Engineer: The target is the ATP-cone domain of the transcriptional repressor NrdR from Clostridium botulinum: VLVVKKDLTRENFNKEKIINGLIIACQKRPVSRKQIEDIAYEIEKSISNRMVTEIASKDIGEMIMDKLKQVDEISYVRFASVYRQFKDINT

The starting design is a 68-residue minibinder: SEEEEEREDLLESLQGIKGFFFDFLGFDPEFEASFDEALDERLSAENLTKEEIYERFKEAFEEAARLQ

Co-folded model of the target and the binder:
């Protein structure tokens, strides 16, 4: 699956990028490495279940926000505060 | 202090999340440079509250967007 970015470049979906972003978002929060890995796994599975060849990077961002909201509210607020600014600028 | 540590933790988190999203979403480097300059200017003040930090991040994004 190819991730289509804002500049229309494409890169292969990389679960490790999602994990690294989640580690940053949850820095010094009570969110375990396992919880982060589970979120990334669930996102990977959701993308696979769509049976598509391409997915927009912003759609993955929405998936991350939805999962973080369920795990740690502060991590979610930090992530969403940045992401929503990027999303609003593009749309 | 605990308040100072919480503020520093917030700043580190927002900066890291910003860096992640510039790469992940595919924003061009000129926009990123404009945002970084706008943010640095807005974070030069001392003793910002958490609310002010969030507001300053939002203002920096808005300014960078206007400069495009």
């Amino acid at each position: 699956v190819l991730v289509v970015k804002k500049d229309l470049t494409r890169e292969n979906f990389n679960k490790e990028k999602i994990i690294n972003g989640l580690i940053i978002a949850c820095q010094k929060r009570p969110v375990s490495r396992k919880q982060i890995e589970d979120i990334a796994y669930e996102i990977e599975k959701s993308i696979s279940n769509r049976m598509v060849t391409e997915i927009a990077s912003k759609d993955i961002g929405e998936m991350i926000m939805d999962k973080l909201k369920q795990v740690d509210e502060i991590s979610y607020v930090r992530f969403a505060s940045v992401y929503r600014q990027f999303k609003d600028i593009n749309t | 202090s605990e308040e100072e540590e919480e503020r520093e933790d917030l700043l580190e988190s927002l900066q890291g999340i910003k860096g992640f999203f510039f790469d992940f979403l595919g924003f061009d480097p000129e926009f990123e440079a404009s945002f970084d300059e706008a943010l640095d200017e807005r974070l030069s003040a001392e003793n910002l509250t958490k609310e002010e930090i969030y507001e300053r991040f939002k203002e920096a994004f808005e300014e960078a967007a206007r400069l495009q």

Where do they meet?

Analyst: The binder's first helix lies across a mostly helical site that includes the target's Gly21, Arg78, Phe79, Val82, Tyr83 and Phe86. Its third helix adds contacts around target Gln85 and Ile89. These structures and all the binding outcomes are predictions, with no measurements behind them.

Engineer: Each trial changes the best binder so far, the parent. What does K58R do?

Analyst: Predicted binding is about the same. On the binder's third helix, arginine rests against target Gln85 as lysine does, so either long, positive side chain seems to serve.

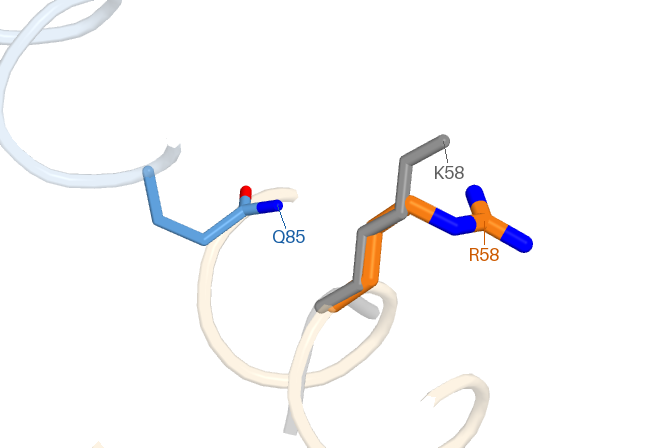
K58R beside target Gln85, with the old side chain gray, the new one orange and the target's residues blue. Throughout, dashed lines are the polar contacts of just the one model drawn; the discussion ignores those that don't recur across predictions.

Engineer: What about F20Y with F21Q, in the first helix?

Analyst: The pair is predicted to bind more weakly. The parent's Phe20 covers target Gly21 and Phe79, and its Phe21 meets target Phe79, Tyr83 and Phe86. Both changes bring polar groups to a greasy patch, a plausible cost, but the variant has no reliable pose and either could be responsible.

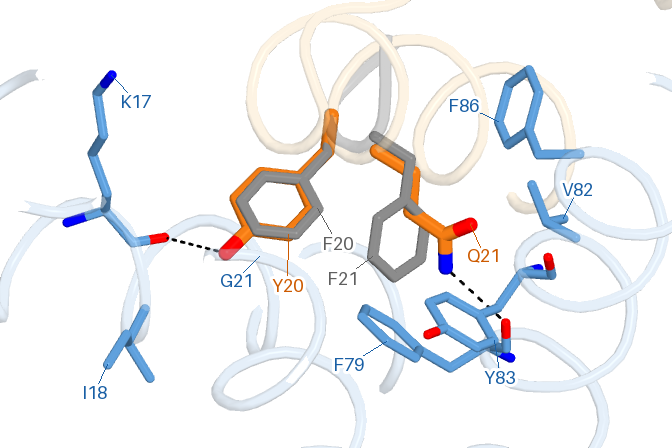
F20Y and F21Q with target Gly21, Phe79, Tyr83 and Phe86.

Engineer: And E12Q with F27H?

Analyst: There is little difference in predicted binding. Binder Gln12 keeps glutamate's hydrogen bond to target Gln27. In the binder's loop, His27 gives up phenylalanine's packing against target Lys6, Phe86, Ile89 and Asn90 and only grazes Asp7. That packing may be dispensable, or offset by a new contact between binder Phe57 and target Val82.

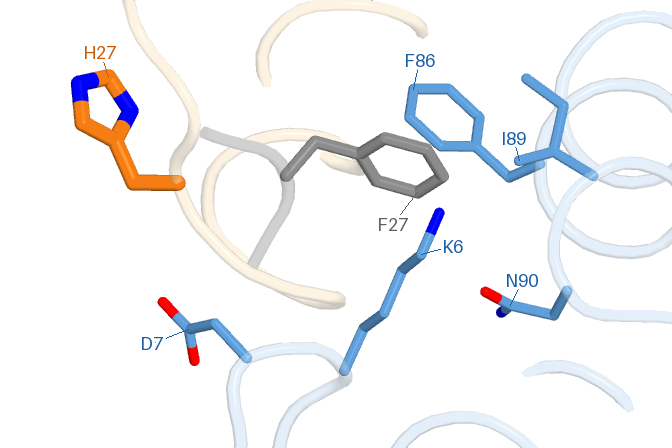
F27H with target Lys6, Asp7, Phe86, Ile89 and Asn90.

Engineer: How do G16S and F20R fare together?

Analyst: They are predicted to bind much more weakly, and the model cannot place the variant with confidence. The parent's Gly16 only brushes target Ile24. Serine might crowd that spot, while arginine puts a charge where a ring covers target Gly21 and Phe79. The trial cannot separate these effects.

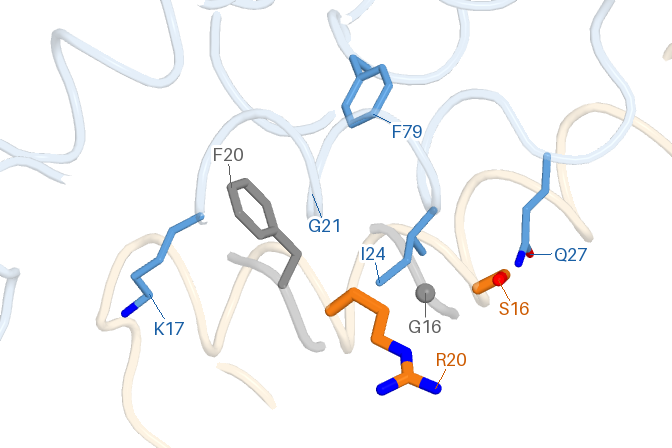
G16S and F20R near target Gly21, Ile24 and Phe79.

Engineer: What happens with D9Q and L14V, earlier in that helix?

Analyst: This variant is expected to bind more weakly. Binder Gln9 still touches target Lys28 but lacks the charge for aspartate's salt bridge. The shorter Val14 loses leucine's packing on target Arg78 and just reaches Val82. Neighboring contacts shift too, including loss of the hydrogen bond to target Gln27, so neither change can be singled out.

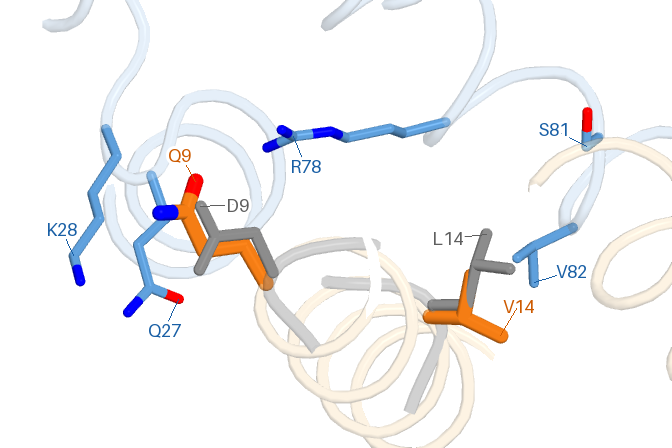
D9Q and L14V with target Lys28, Arg78 and Val82.

Engineer: And L14A with F21R?

Analyst: Far weaker binding is predicted, with no dependable pose. Alanine removes most of the side chain that leans on target Arg78, and arginine brings charge to the target's aromatic cluster of Phe79, Tyr83 and Phe86. Either could disrupt hydrophobic packing.

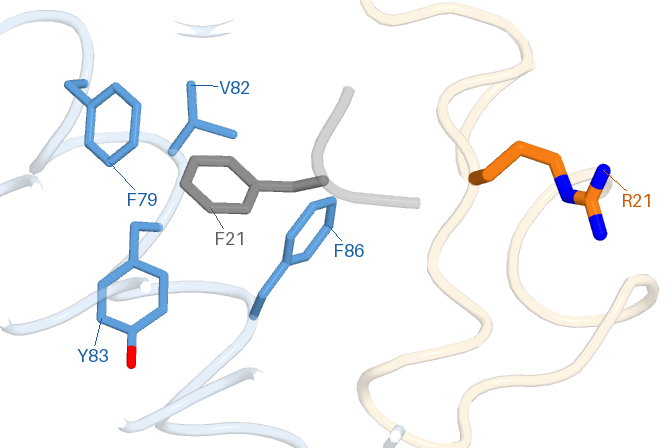
F21R, laid onto the parent's pose, with target Phe79, Val82, Tyr83 and Phe86.

Engineer: What does E12K do alone?

Analyst: It leaves predicted binding roughly level. Lysine reverses the charge and trades the hydrogen bond with target Gln27 for a glancing touch, which suggests that bond contributes little.

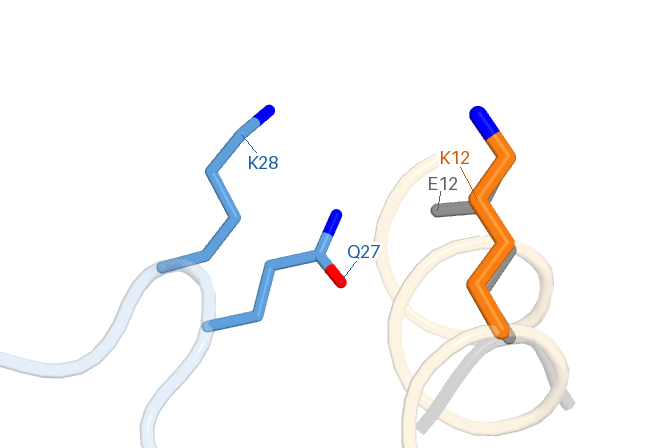
E12K near target Gln27 and Lys28.

Engineer: How about E12S with S13D?

Analyst: That combination is predicted to bind more weakly. In the parent, Glu12 bonds to target Gln27 and Ser13 sits against target Arg78. Aspartate beside arginine might look attractive, but a salt bridge needs suitable geometry as well as opposite charges. With the pose uncertain, the cause stays open.

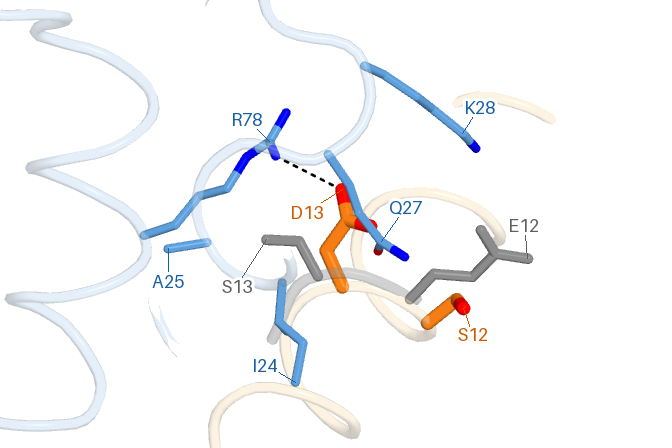
E12S and S13D near target Gln27, Lys28 and Arg78.

Engineer: And E12D?

Analyst: The binding prediction hardly moves. Aspartate keeps the charge but is a carbon shorter and makes no lasting contact with the target. Again, the bond to target Gln27 appears optional.

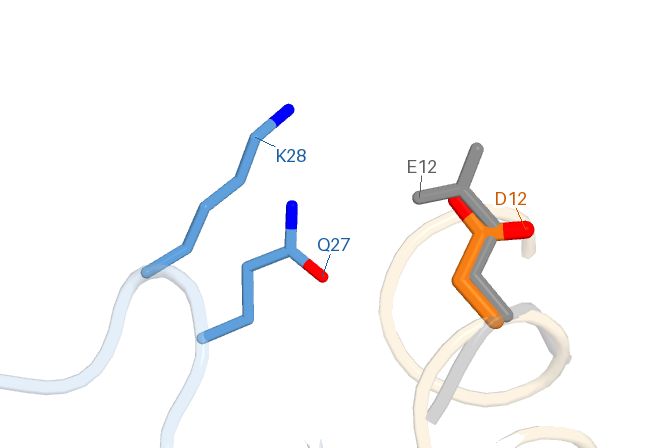
E12D near target Gln27 and Lys28.

Engineer: What comes of L14N?

Analyst: The design is predicted to bind much more weakly and has no trustworthy pose. Asparagine is close to leucine in size but polar. Since arginine's stem offers a greasy surface, the likely loss is leucine's hydrophobic packing against target Arg78.

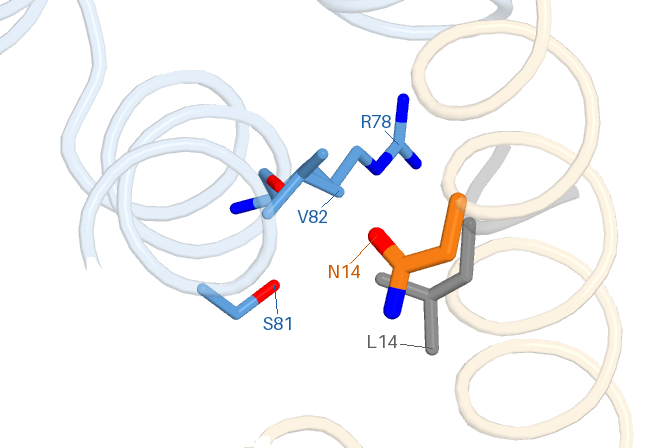
L14N with target Arg78, Ser81 and Val82.

Engineer: What about F20W together with K58R?

Analyst: This design is predicted to bind much more tightly and becomes the parent. Binder Trp20 keeps phenylalanine's contacts with target Gly21 and Phe79, extends to Ile24 and Ile64, and hydrogen-bonds to the backbone of target Lys17. Glycine has no side chain, which leaves room for a broad ring. Binder Arg58 stays on target Gln85, and since K58R alone makes little difference, tryptophan probably supplies the gain. Some contacts lapse, including binder Asp23's salt bridge to target Lys5.

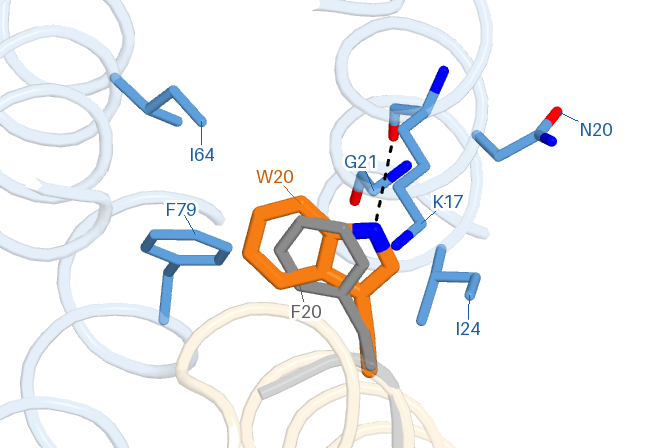
F20W with target Lys17, Gly21, Ile24, Ile64 and Phe79.

Engineer: How does F61Y fare on the third helix?

Analyst: It is predicted to bind more weakly. The ring still meets target Gln85 and Phe86 but exchanges Val82 for Ile89, which binder Ala65 no longer touches. The added hydroxyl gains no hydrogen bond to the target and may nudge the ring from a better seat.

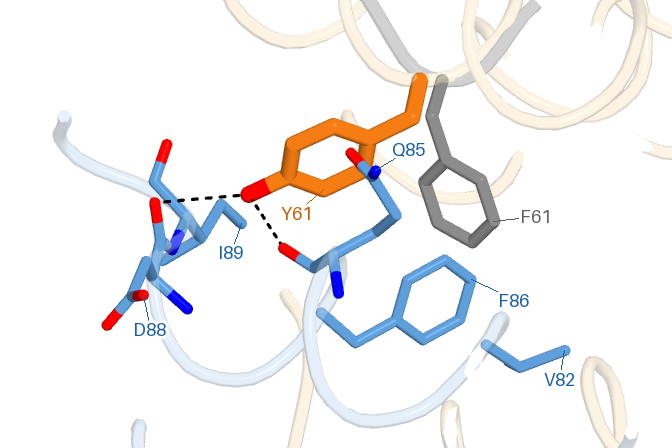
F61Y with target Val82, Gln85, Phe86 and Ile89.

Engineer: And W20Q with F27L?

Analyst: Predicted binding is much weaker, and the pose becomes uncertain. Glutamine can donate a hydrogen bond but lacks the broad face that tryptophan lays over target Gly21, Ile24, Ile64 and Phe79. Leucine also replaces the loop ring touching target Lys6 and Phe86. Earlier trials make losing tryptophan the likelier cause, though this one does not isolate it.

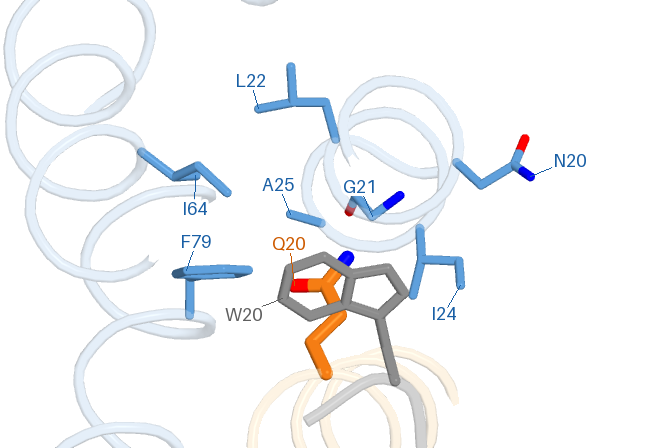
W20Q, laid onto the parent's pose, with target Gly21, Ile24, Ile64 and Phe79.

Engineer: What does L25W do, at the end of the first helix?

Analyst: The variant is predicted to bind more weakly. It retains the backbone hydrogen bond to target Lys6 and the packing on target Lys58 and Phe86. The ring leaves target Ser57 and adds contact with Lys6, Tyr83 and Lys87. The wider reach does not explain the decline, though leucine may simply fit this space better.

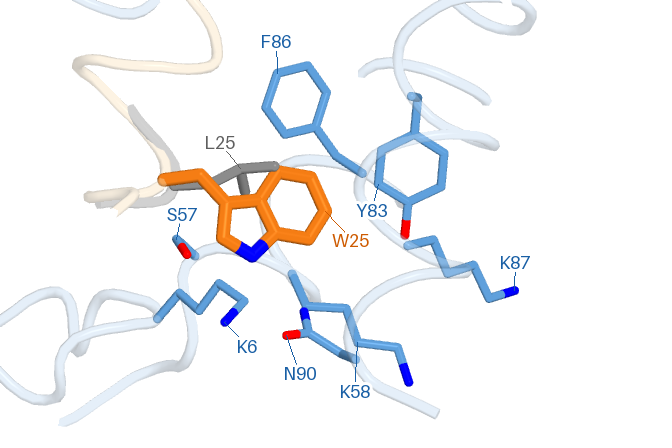
L25W with target Lys6, Ser57, Lys58, Tyr83, Phe86 and Lys87.

Engineer: What about F35L and K50M, in the second and third helices?

Analyst: Together they are predicted to bind more tightly, and both carry forward. Neither position makes steady contact with the target, before or after. Elsewhere, binder Leu25 gains target Tyr83, binder Phe57 gains target Val82, and binder Phe61 moves from target Val82 to Ile89. The helices may settle differently, but that is an inference, and neither change can take the credit alone.

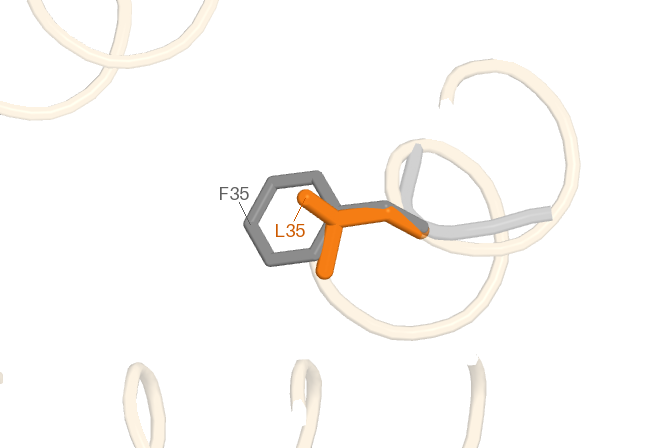
F35L, with no target residue close enough to be drawn.

Engineer: And F21L?

Analyst: It is predicted to bind more tightly, giving a new parent. Leucine touches target Phe79, Val82, Tyr83 and Phe86 just as phenylalanine does, and binder Leu14 now reaches target Val82. Unlike the glutamine and arginine tried here, leucine stays hydrophobic, and its smaller bulk may let the helix sit more snugly.

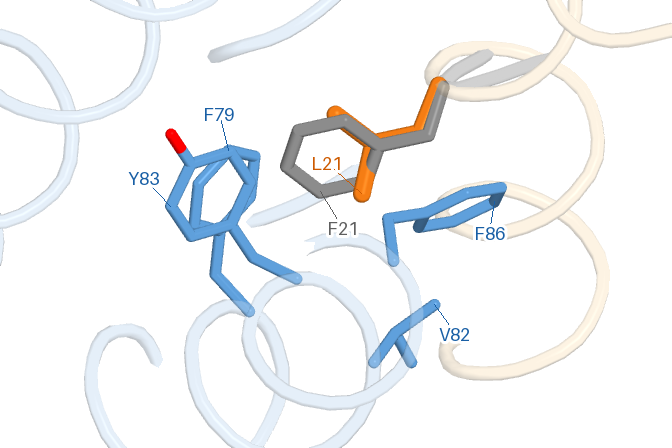
F21L with target Phe79, Val82, Tyr83 and Phe86.

Engineer: What does L14N do on this parent?

Analyst: Once more, the design is predicted to bind much more weakly. Asparagine still touches target Val82 but loses Arg78, and binder Phe57 also leaves target Val82. This supports the view that binder position 14 needs a nonpolar side chain with enough reach.

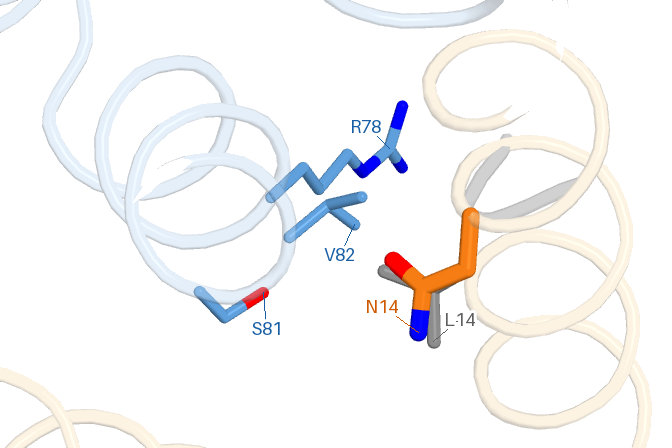
L14N beside target Arg78, Ser81 and Val82.

Engineer: Which design is best overall?

Analyst: The one carrying F20W, F21L, F35L, K50M and K58R. Its modelled interface is confident, and it is predicted to bind much more tightly than the start: SEEEEEREDLLESLQGIKGWLFDFLGFDPEFEASLDEALDERLSAENLTMEEIYERFREAFEEAARLQ

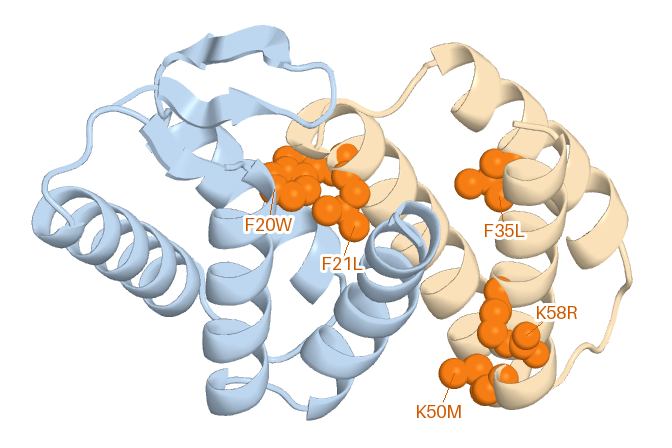
The final complex, with the target pale blue, the binder pale orange and side chains that differ from the start as orange spheres.

Engineer: So what does this target want from a binder?

Analyst: The predictions favor a hydrophobic face on the binder's first helix: leucine at 14 against target Arg78 and Val82, tryptophan at 20 over target Gly21 with a hydrogen bond to the Lys17 backbone, and leucine at 21 among the target's aromatic rings. Binder Ile17 and Phe24 extend that face but are never varied. Leucine is preferred to tryptophan at binder position 25, and phenylalanine to tyrosine at 61. Binder Leu35 and Met50 help as a pair, apparently indirectly, while position 12 accepts several polar residues and 58 takes lysine or arginine.

The main thing to avoid is polarity or charge at binder positions 14, 20 and 21, although only 14 has such a change tested alone. Extra bulk is favored where the target leaves room, as it seems to over Gly21, while elsewhere a wider reach is no guarantee of tighter predicted binding.